# Tuning a minibinder for a YbjN domain protein

The target is a YbjN domain-containing protein from Chromatiaceae, possibly a single domain of it. Its binding site spans several strands, their adjoining loops and one face of a helix.

Target sequence: MMRIRGLLTAGLVAALWCGGALARDLVSAADPEAVLTVAKGFGSAELQTDSVGDPRIRGRMFGVIYLVTFYGCDDGKDCKDILFYAGWEQPGLTLEDVNRWNRDKRFGKAYIDDEGDAVLEFAVNLNYGVTPRNLEDTFDWWGVVLREFREEML

The starting design is a helical minibinder of 63 residues: MEMTKQEKMDLFEELGDAIGFEELSEAELYRIVAAKLKEKGFDNPKAFFEEFKRKALNQKPRR

Folding the sequences together gives this model.
Amino acid sequence: MMRIRGLLTAGLVAALWCGGALARDLVSAADPEAVLTVAKGFGSAELQTDSVGDPRIRGRMFGVIYLVTFYGCDDGKDCKDILFYAGWEQPGLTLEDVNRWNRDKRFGKAYIDDEGDAVLEFAVNLNYGVTPRNLEDTFDWWGVVLREFREEML
Amino acid sequence: MEMTKQEKMDLFEELGDAIGFEELSEAELYRIVAAKLKEKGFDNPKAFFEEFKRKALNQKPRR
């Protein structure tokens, strides 16, 4: 990137803009629109507000609907982490099937809920921020997990 | 003609992306699926539709 020589006083301007650039290079759950922007790179996505006033994203990737729920919020703001979620009604999975999945996969967790439905979740801490590229890679891993679950368990 | 595994995965994802978040009736969805399979020269839209329902339509909202 070319620098404008007349605008940069040496160390002071660079130091201040390094701090500002660092702030601009990080995204967190406190900025649901930034998370939505990443989600839109993977398919349709829309920002919503859940029943308790917290942000939520509904997305679709690889044919599957998923949610990104926001946690650690203060009155629906300044949220700290996110949870990816997808669920399927009564797919006929056993506890042994999901235990094997959880043993064999590094990302996400699967369980059968009280109604016999399958749930796939992936909790991600975003407190203190991550780079946008890191968040993109996290979404990519969610897509890997979704596709694997769809093909192997359903 | 029958789809390969990869062709099924590709079509599954294409159809899911096309419907997005629209709430369509089962009959409307079946017509879309059947038309797409016919367009691509594939047989057995009922079997594919049942798989599509199980994997992409039978989803549970978070509680």

The binder's first helix and the loop after it lie against target Ser44 to Glu46 and Arg58 to Phe62. Its first and third helices meet the target helix bearing Arg147, Arg150 and Glu151, while its C-terminal tail runs beside target Tyr85 to Glu89.

Every structure and every effect on binding here is computed rather than measured. Each mutant is made from, and compared with, the best design so far, called the parent.

## The binder's helices

Q: How does K5D change binding to the target?

A: It is predicted to erode binding. Binder Lys5, early in the first helix, has no steady target contact, yet with aspartate there the binder cannot be placed with confidence. The contacts do not explain this result.

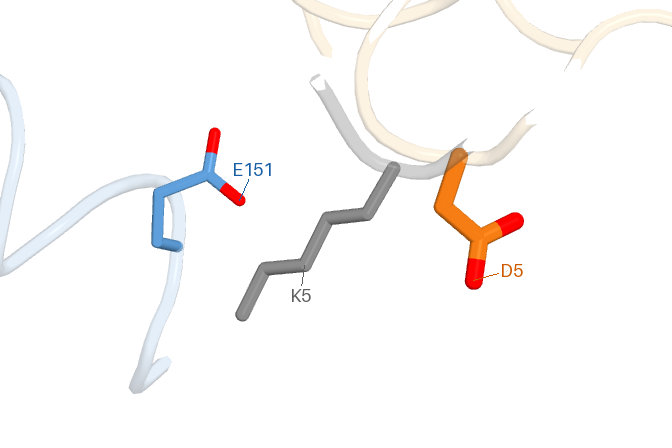
K5D with target Glu151; in the close-ups the old side chain is gray, the new one orange and target residues blue. Here and below, any dashes link polar atoms that lie close in one sampled model; the text counts only contacts that most of the models share.

Q: Does A56I give better affinity than the parent has?

A: Yes, far better predicted affinity, and this mutant becomes the parent. Binder Ala56, in the third helix, only grazes target Arg60 and Gly63, whereas isoleucine packs against Gly63. Glycine leaves its backbone exposed, so a larger nonpolar side chain probably fills space above it. The gain comes even though binder Phe21 loses its packing with target Arg60, and binder Arg62 its salt bridge to target Glu121.

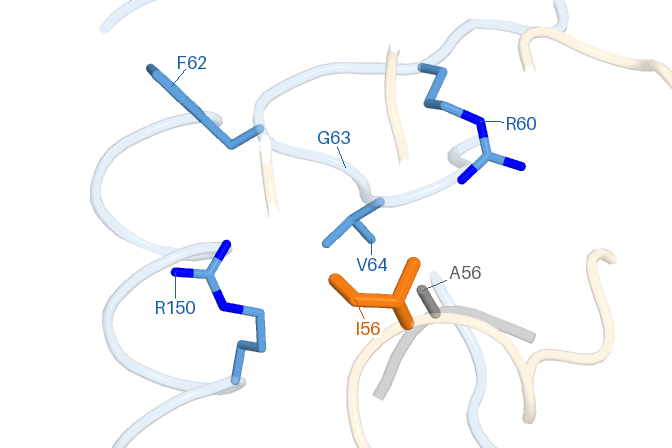
A56I beside target Arg60, Phe62, Gly63, Val64 and Arg150.

Q: Should I prioritize E13Q when choosing which binders to make?

A: No, deprioritize it; predicted binding falls sharply. Binder Glu13, in the first helix, rests against target Phe62 and Arg150 and forms salt bridges with Arg147 and Arg150. Glutamine keeps the packing but offers only a hydrogen bond to Arg150, and binder Gln59 loses contact with target Trp88. Since glutamine and glutamate are nearly the same shape, the missing charge is the likely cause.

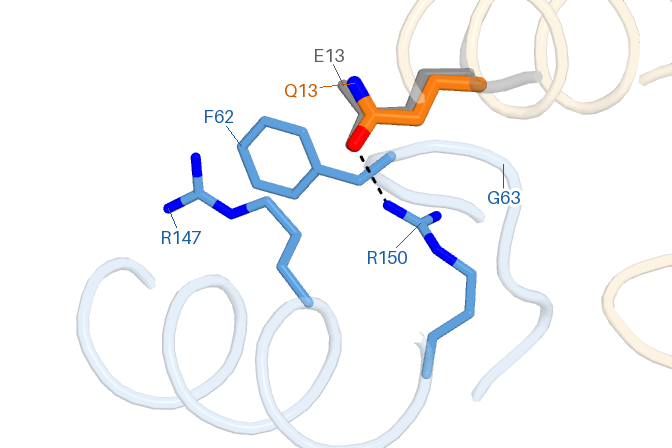
E13Q with target Phe62, Gly63, Arg147 and Arg150.

Q: What does E13I do to binding?

A: It greatly weakens modelled binding. No reliable complex emerges, so the new contacts are unknown. Isoleucine might suit target Phe62, but it cannot pair with the two target arginines as binder Glu13 does.

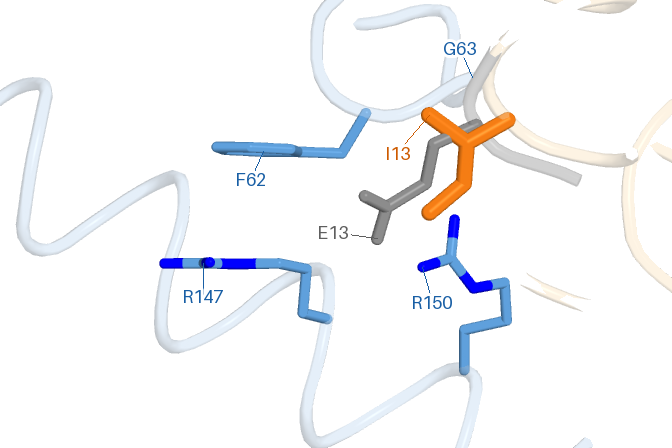
E13I near target Phe62, Arg147 and Arg150.

## The loop, the tail and the first helix

Q: Does F21R/N58G/R62D/R63I improve on the parent's affinity?

A: No, predicted affinity is far poorer. Binder Phe21, in the loop after the first helix, covers target Ser44, Ala45, Glu46, Arg58 and Gly59. Arginine keeps only the Arg58 contact, bringing like charges together.

In the binder's tail, Gly58 retains the backbone pairing with target Glu89 but lacks the extra hydrogen bond of Asn58, and Asp62 gives up target Tyr85. Binder Ile63 gains a backbone hydrogen bond to target Arg58 and packing around Ile65, Leu67 and Tyr85, while binder Pro61 meets target Glu89. These gains apparently fail to offset the losses, though no single swap can be blamed.

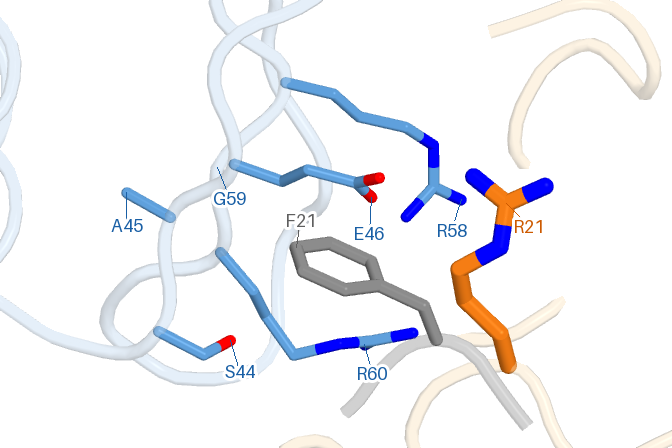
F21R with target Ser44 to Glu46 and Arg58 to Arg60.

Q: Is D17N/G20Y/N58L/R62D worth prioritizing?

A: No; computed binding drops steeply. Binder Asp17, in the first helix, touches target Phe62 and hydrogen-bonds to the backbones of Phe62 and Gly63; asparagine keeps only the Gly63 bond. Binder Tyr20 loses the backbone bond that Gly20 makes to target Arg60, and binder Leu58 keeps only the backbone pairing with target Glu89.

Salt bridges appear from binder Asp62 to target Arg58 and from binder Glu22 to target Arg60, but binder Phe21 trades target Ser44 to Glu46 for Ile65. Together the swaps seem to unseat the loop.

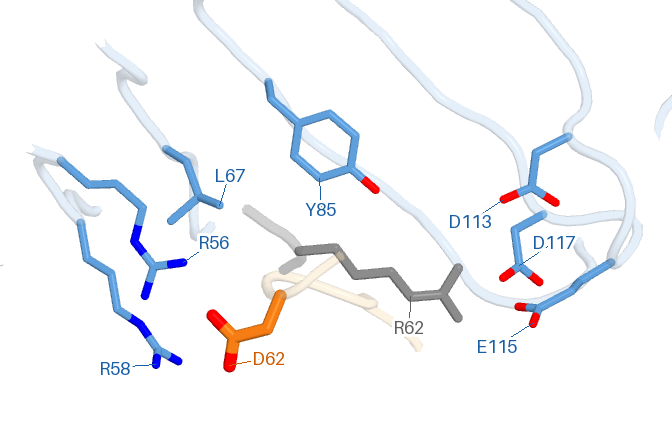
R62D with target Arg56, Arg58, Leu67, Tyr85 and nearby acidic residues.

Q: How does R63Y affect binding?

A: It leaves predicted binding about as is, and the parent stays. The binder's last residue, Arg63, only brushes target Arg56, and tyrosine finds no steady partner, so there seems little to lose or gain.

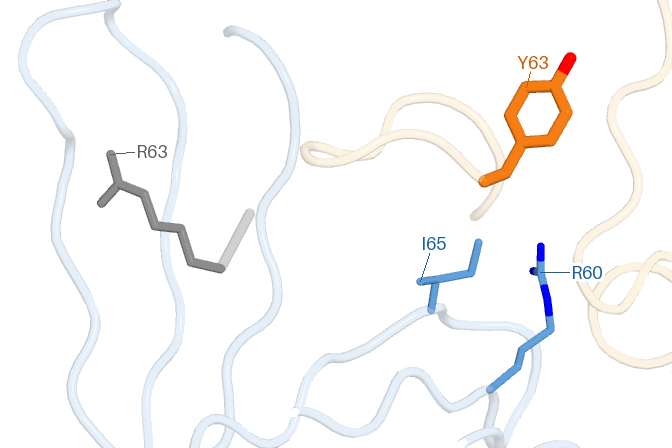
R63Y with target Arg60 and Ile65, the parent laid onto the mutant's pose.

Q: Does E13Q/I56A/N58D/R63F bind more tightly than the parent?

A: No, its expected affinity is much lower, and its position on the target is uncertain. It removes the charge of binder Glu13 and undoes the isoleucine at binder position 56, each unfavorable in a single-swap comparison. Any effect of the two tail swaps cannot be separated from these.

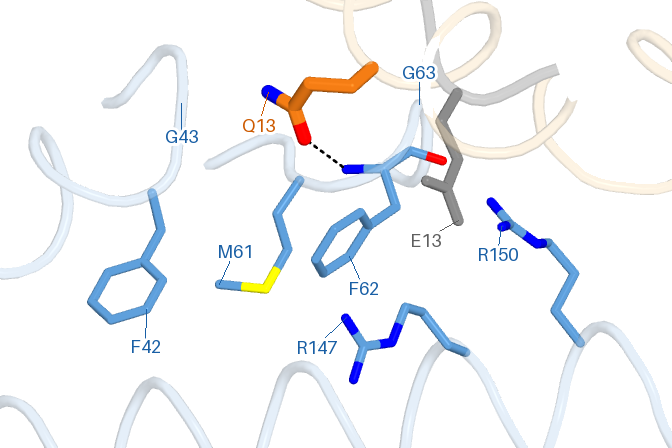
E13Q amid target residues including Phe42, Phe62, Arg147 and Arg150.

Q: Should A18E be high on my list to make?

A: No, move it down; predicted binding falls. Neither alanine nor glutamate at this position in the binder's first helix makes a steady target contact. Binder Phe21 even regains packing with target Arg60, so the contacts leave the decline unexplained.

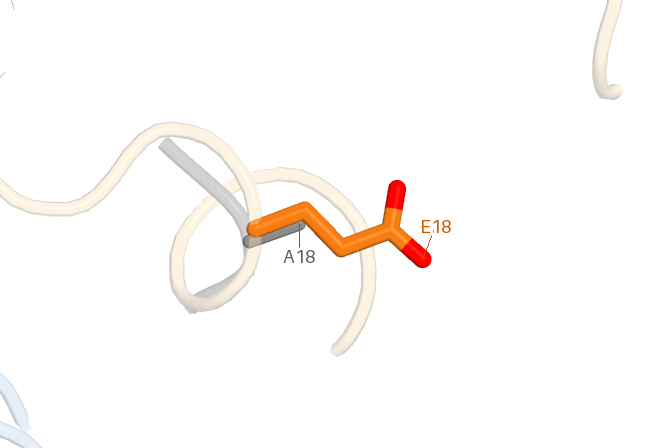
A18E, with no target residue close enough to be drawn.

Q: Briefly, what is the effect of E13L on binding?

A: It severely erodes predicted binding. Like isoleucine, leucine yields no trustworthy complex. Two differently branched nonpolar side chains fare alike, which supports the inference that target Arg147 and Arg150 need an acidic partner.

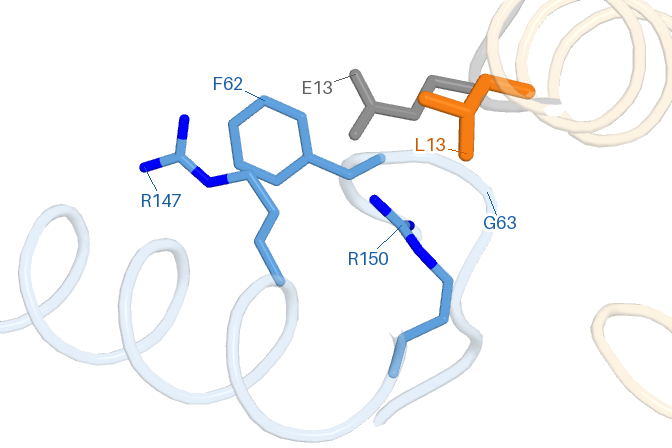
E13L beside target Phe62, Gly63, Arg147 and Arg150.

Q: Does F21A raise affinity above the parent's?

A: No, modelled affinity is far poorer. Alanine only skims target Arg58 and Arg60, leaving the patch under the binder's Phe21 ring largely uncovered. Binder Arg62 recovers its salt bridge to target Glu121, but this does not compensate. The broad, flat ring appears to be an anchor.

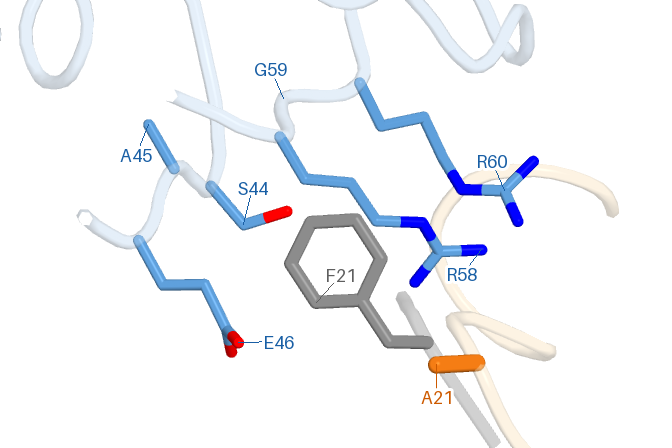
F21A against target Ser44 to Glu46 and Arg58 to Arg60.

Q: Should I give priority to E13K/G16D/F21D/N58Y?

A: No; predicted binding falls a long way, and no dependable arrangement is found. Binder Lys13 would face the target's helix arginines with their own charge, and the binder's Phe21 ring is gone. The other swaps alter binder Gly16 and Asn58, which in the parent hydrogen-bond to target Arg60 and Glu89, respectively. Any of them may contribute.

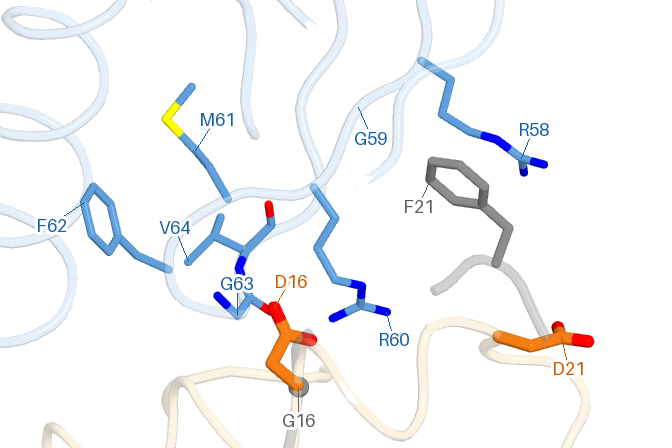
F21D and G16D with target Arg58 to Val64, the mutant laid onto the parent's pose.

## Around the target's helix and strands

Q: How does M9I/F12L/L29N/R62K change binding?

A: It boosts predicted binding, and all four swaps pass into the new parent. Their own contacts hardly change. In the binder's first helix, Ile9 sits against target Glu151 as methionine does, and Leu12, like phenylalanine, only grazes target Gly63 and Glu151. Binder position 29, in the second helix, still has no steady target contact, and binder Lys62 keeps the packing with target Tyr85.

The new contact is elsewhere, between binder Ile19 and target Arg60. This may reflect a subtle resettling of the first helix, but no one swap can take the credit.

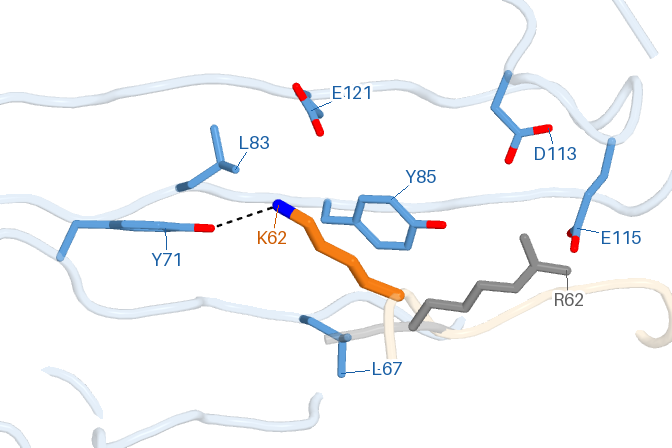
R62K with target residues including Leu67, Tyr71, Tyr85 and Glu121.

Q: Does N58I give better affinity than this parent has?

A: No, computed affinity is much poorer. Binder Asn58 pairs backbone to backbone with target Glu89, whereas isoleucine merely leans on it. Binder Ile19 also loses target Arg60, and binder Gln59 loses target Val64. Glycine and leucine keep the backbone bond in earlier mutants, so isoleucine's branching next to the backbone may disturb the start of the tail.

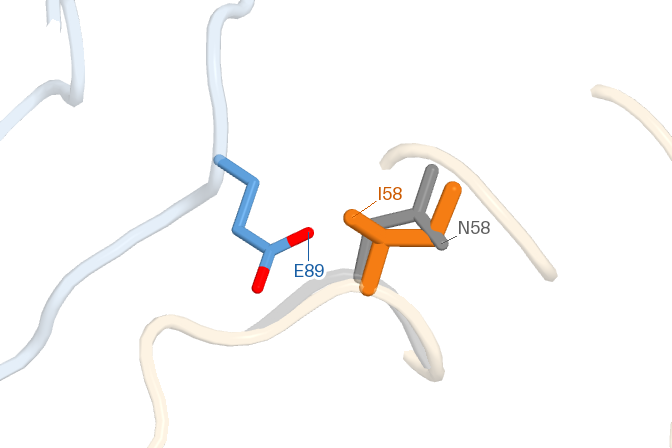
N58I next to target Glu89.

Q: Is E13R one to make first?

A: No, set it aside; expected binding falls heavily. Arginine still touches target Phe62 but loses the salt bridges to Arg147 and Arg150, which probably repel it. Although binder Leu12 now reaches target Arg150, binder Asp17 lets go of target Phe62, and binder Ile19 of target Arg60.

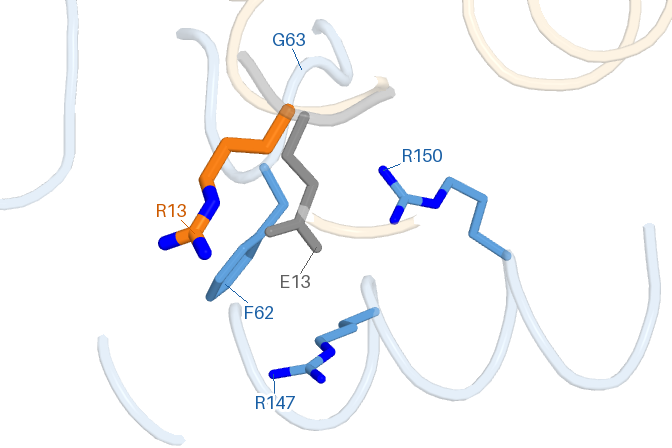
E13R with target Phe62, Gly63, Arg147 and Arg150.

Q: What happens to binding with G20D?

A: It is predicted to weaken greatly. Binder Gly20, just past the first helix, hydrogen-bonds through its backbone to target Arg60. An acid near an arginine looks attractive, but the mutant has no convincing placement on the target. Glycine may allow a turn that larger residues resist, which would also fit the loss of that bond in the Tyr20 mutant.

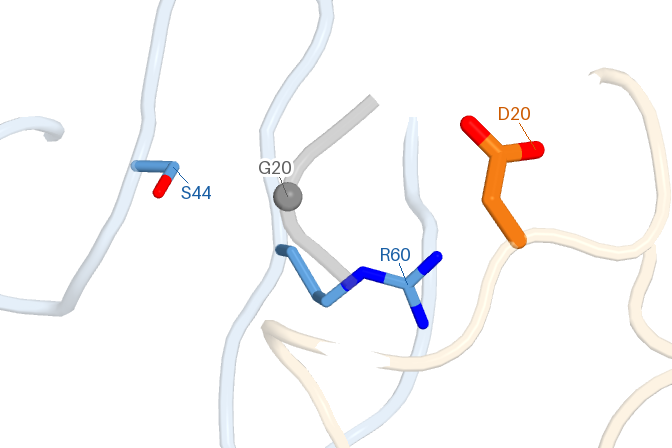
G20D with target Ser44 and Arg60, the mutant laid onto the parent's pose.

Q: Does D10E/G16M/N58G/K60S deserve priority?

A: No; modelled binding drops sharply, and the complex is too uncertain to read. In the parent, binder Lys60 pairs its backbone with target Gly87 and forms salt bridges with target Glu115 and Asp117, which serine cannot make. Methionine at binder position 16 could also crowd the approach to target Arg60. Both explanations are plausible, but neither swap is tested alone.

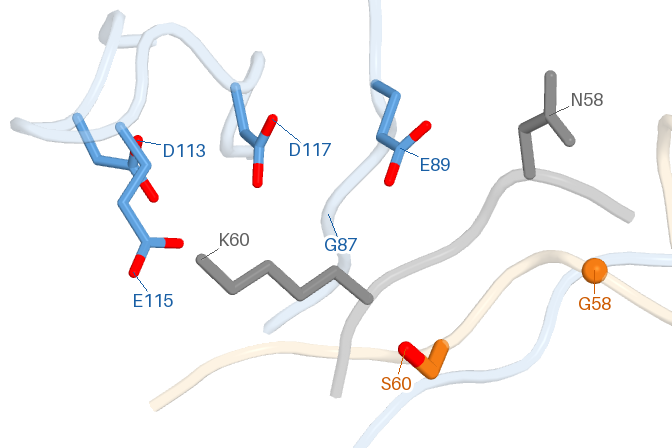
K60S and N58G with target Gly87, Glu89, Asp113, Glu115 and Asp117.

Q: Is affinity higher with F21Y than in the parent?

A: No, predicted affinity is poorer. Tyrosine stays against target Arg58 and Gly59, reaches Ile65, and hydrogen-bonds to Ser44 and the Arg60 backbone. However, it loses phenylalanine's packing across target Ser44 to Glu46, and binder Asp17 loses its hold on target Phe62. Accommodating the hydroxyl probably shifts the ring, costing more than the new bonds return.

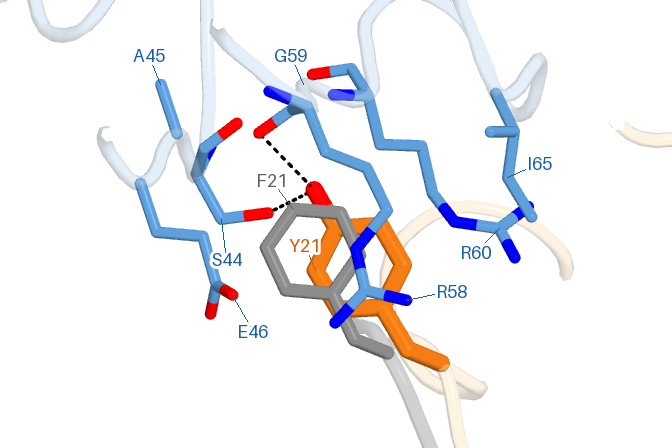
F21Y with target Ser44 to Glu46, Arg58 to Arg60 and Ile65.

## The whole interface

The best design carries M9I/F12L/L29N/A56I/R62K. Its interface is modelled with confidence, and it is predicted to bind far better than the starting design.

Final sequence: MEMTKQEKIDLLEELGDAIGFEELSEAENYRIVAAKLKEKGFDNPKAFFEEFKRKILNQKPKR

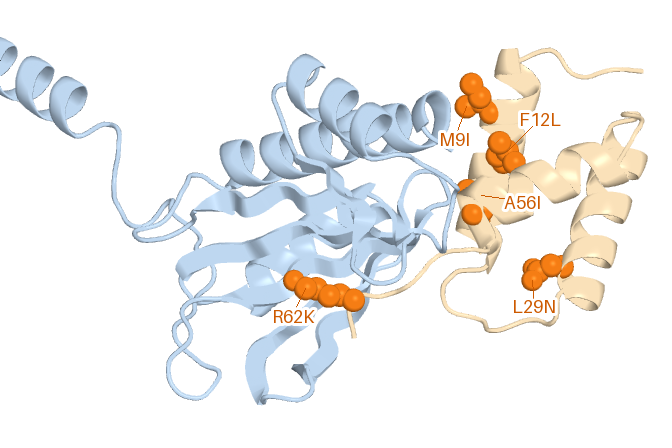
The final complex, with the target pale blue, the binder pale orange and side chains that differ from the start as orange spheres.

The predictions favor three binder side chains most clearly. Glutamate at position 13 meets target Arg147 and Arg150. Phenylalanine at position 21 spreads over target Ser44 to Glu46, Arg58 and Gly59. Isoleucine at position 56 covers target Gly63 better than alanine does.

They also favor keeping the backbone hydrogen bonds from binder Gly16 and Gly20 to target Arg60, from binder Asn58 to target Glu89, and from binder Lys60 to target Gly87. Of these positions, only 20 and 58 are tested singly. The best model further has binder Asp17 holding the target's Phe62 loop, binder Gln59 against target Ile65, and binder Lys55 and Lys60 facing acidic target residues, though the case for these rests mainly on contacts.

The predictions disfavor neutral or positive residues at binder position 13, shrinking or hydroxylating the ring at 21, aspartate at 20 and isoleucine at 58. Added acids at binder positions 5 and 18 are also unfavorable, for unclear reasons. Across these mutants, a new salt bridge or hydrogen bond does not make up for unseating the binder's Phe21.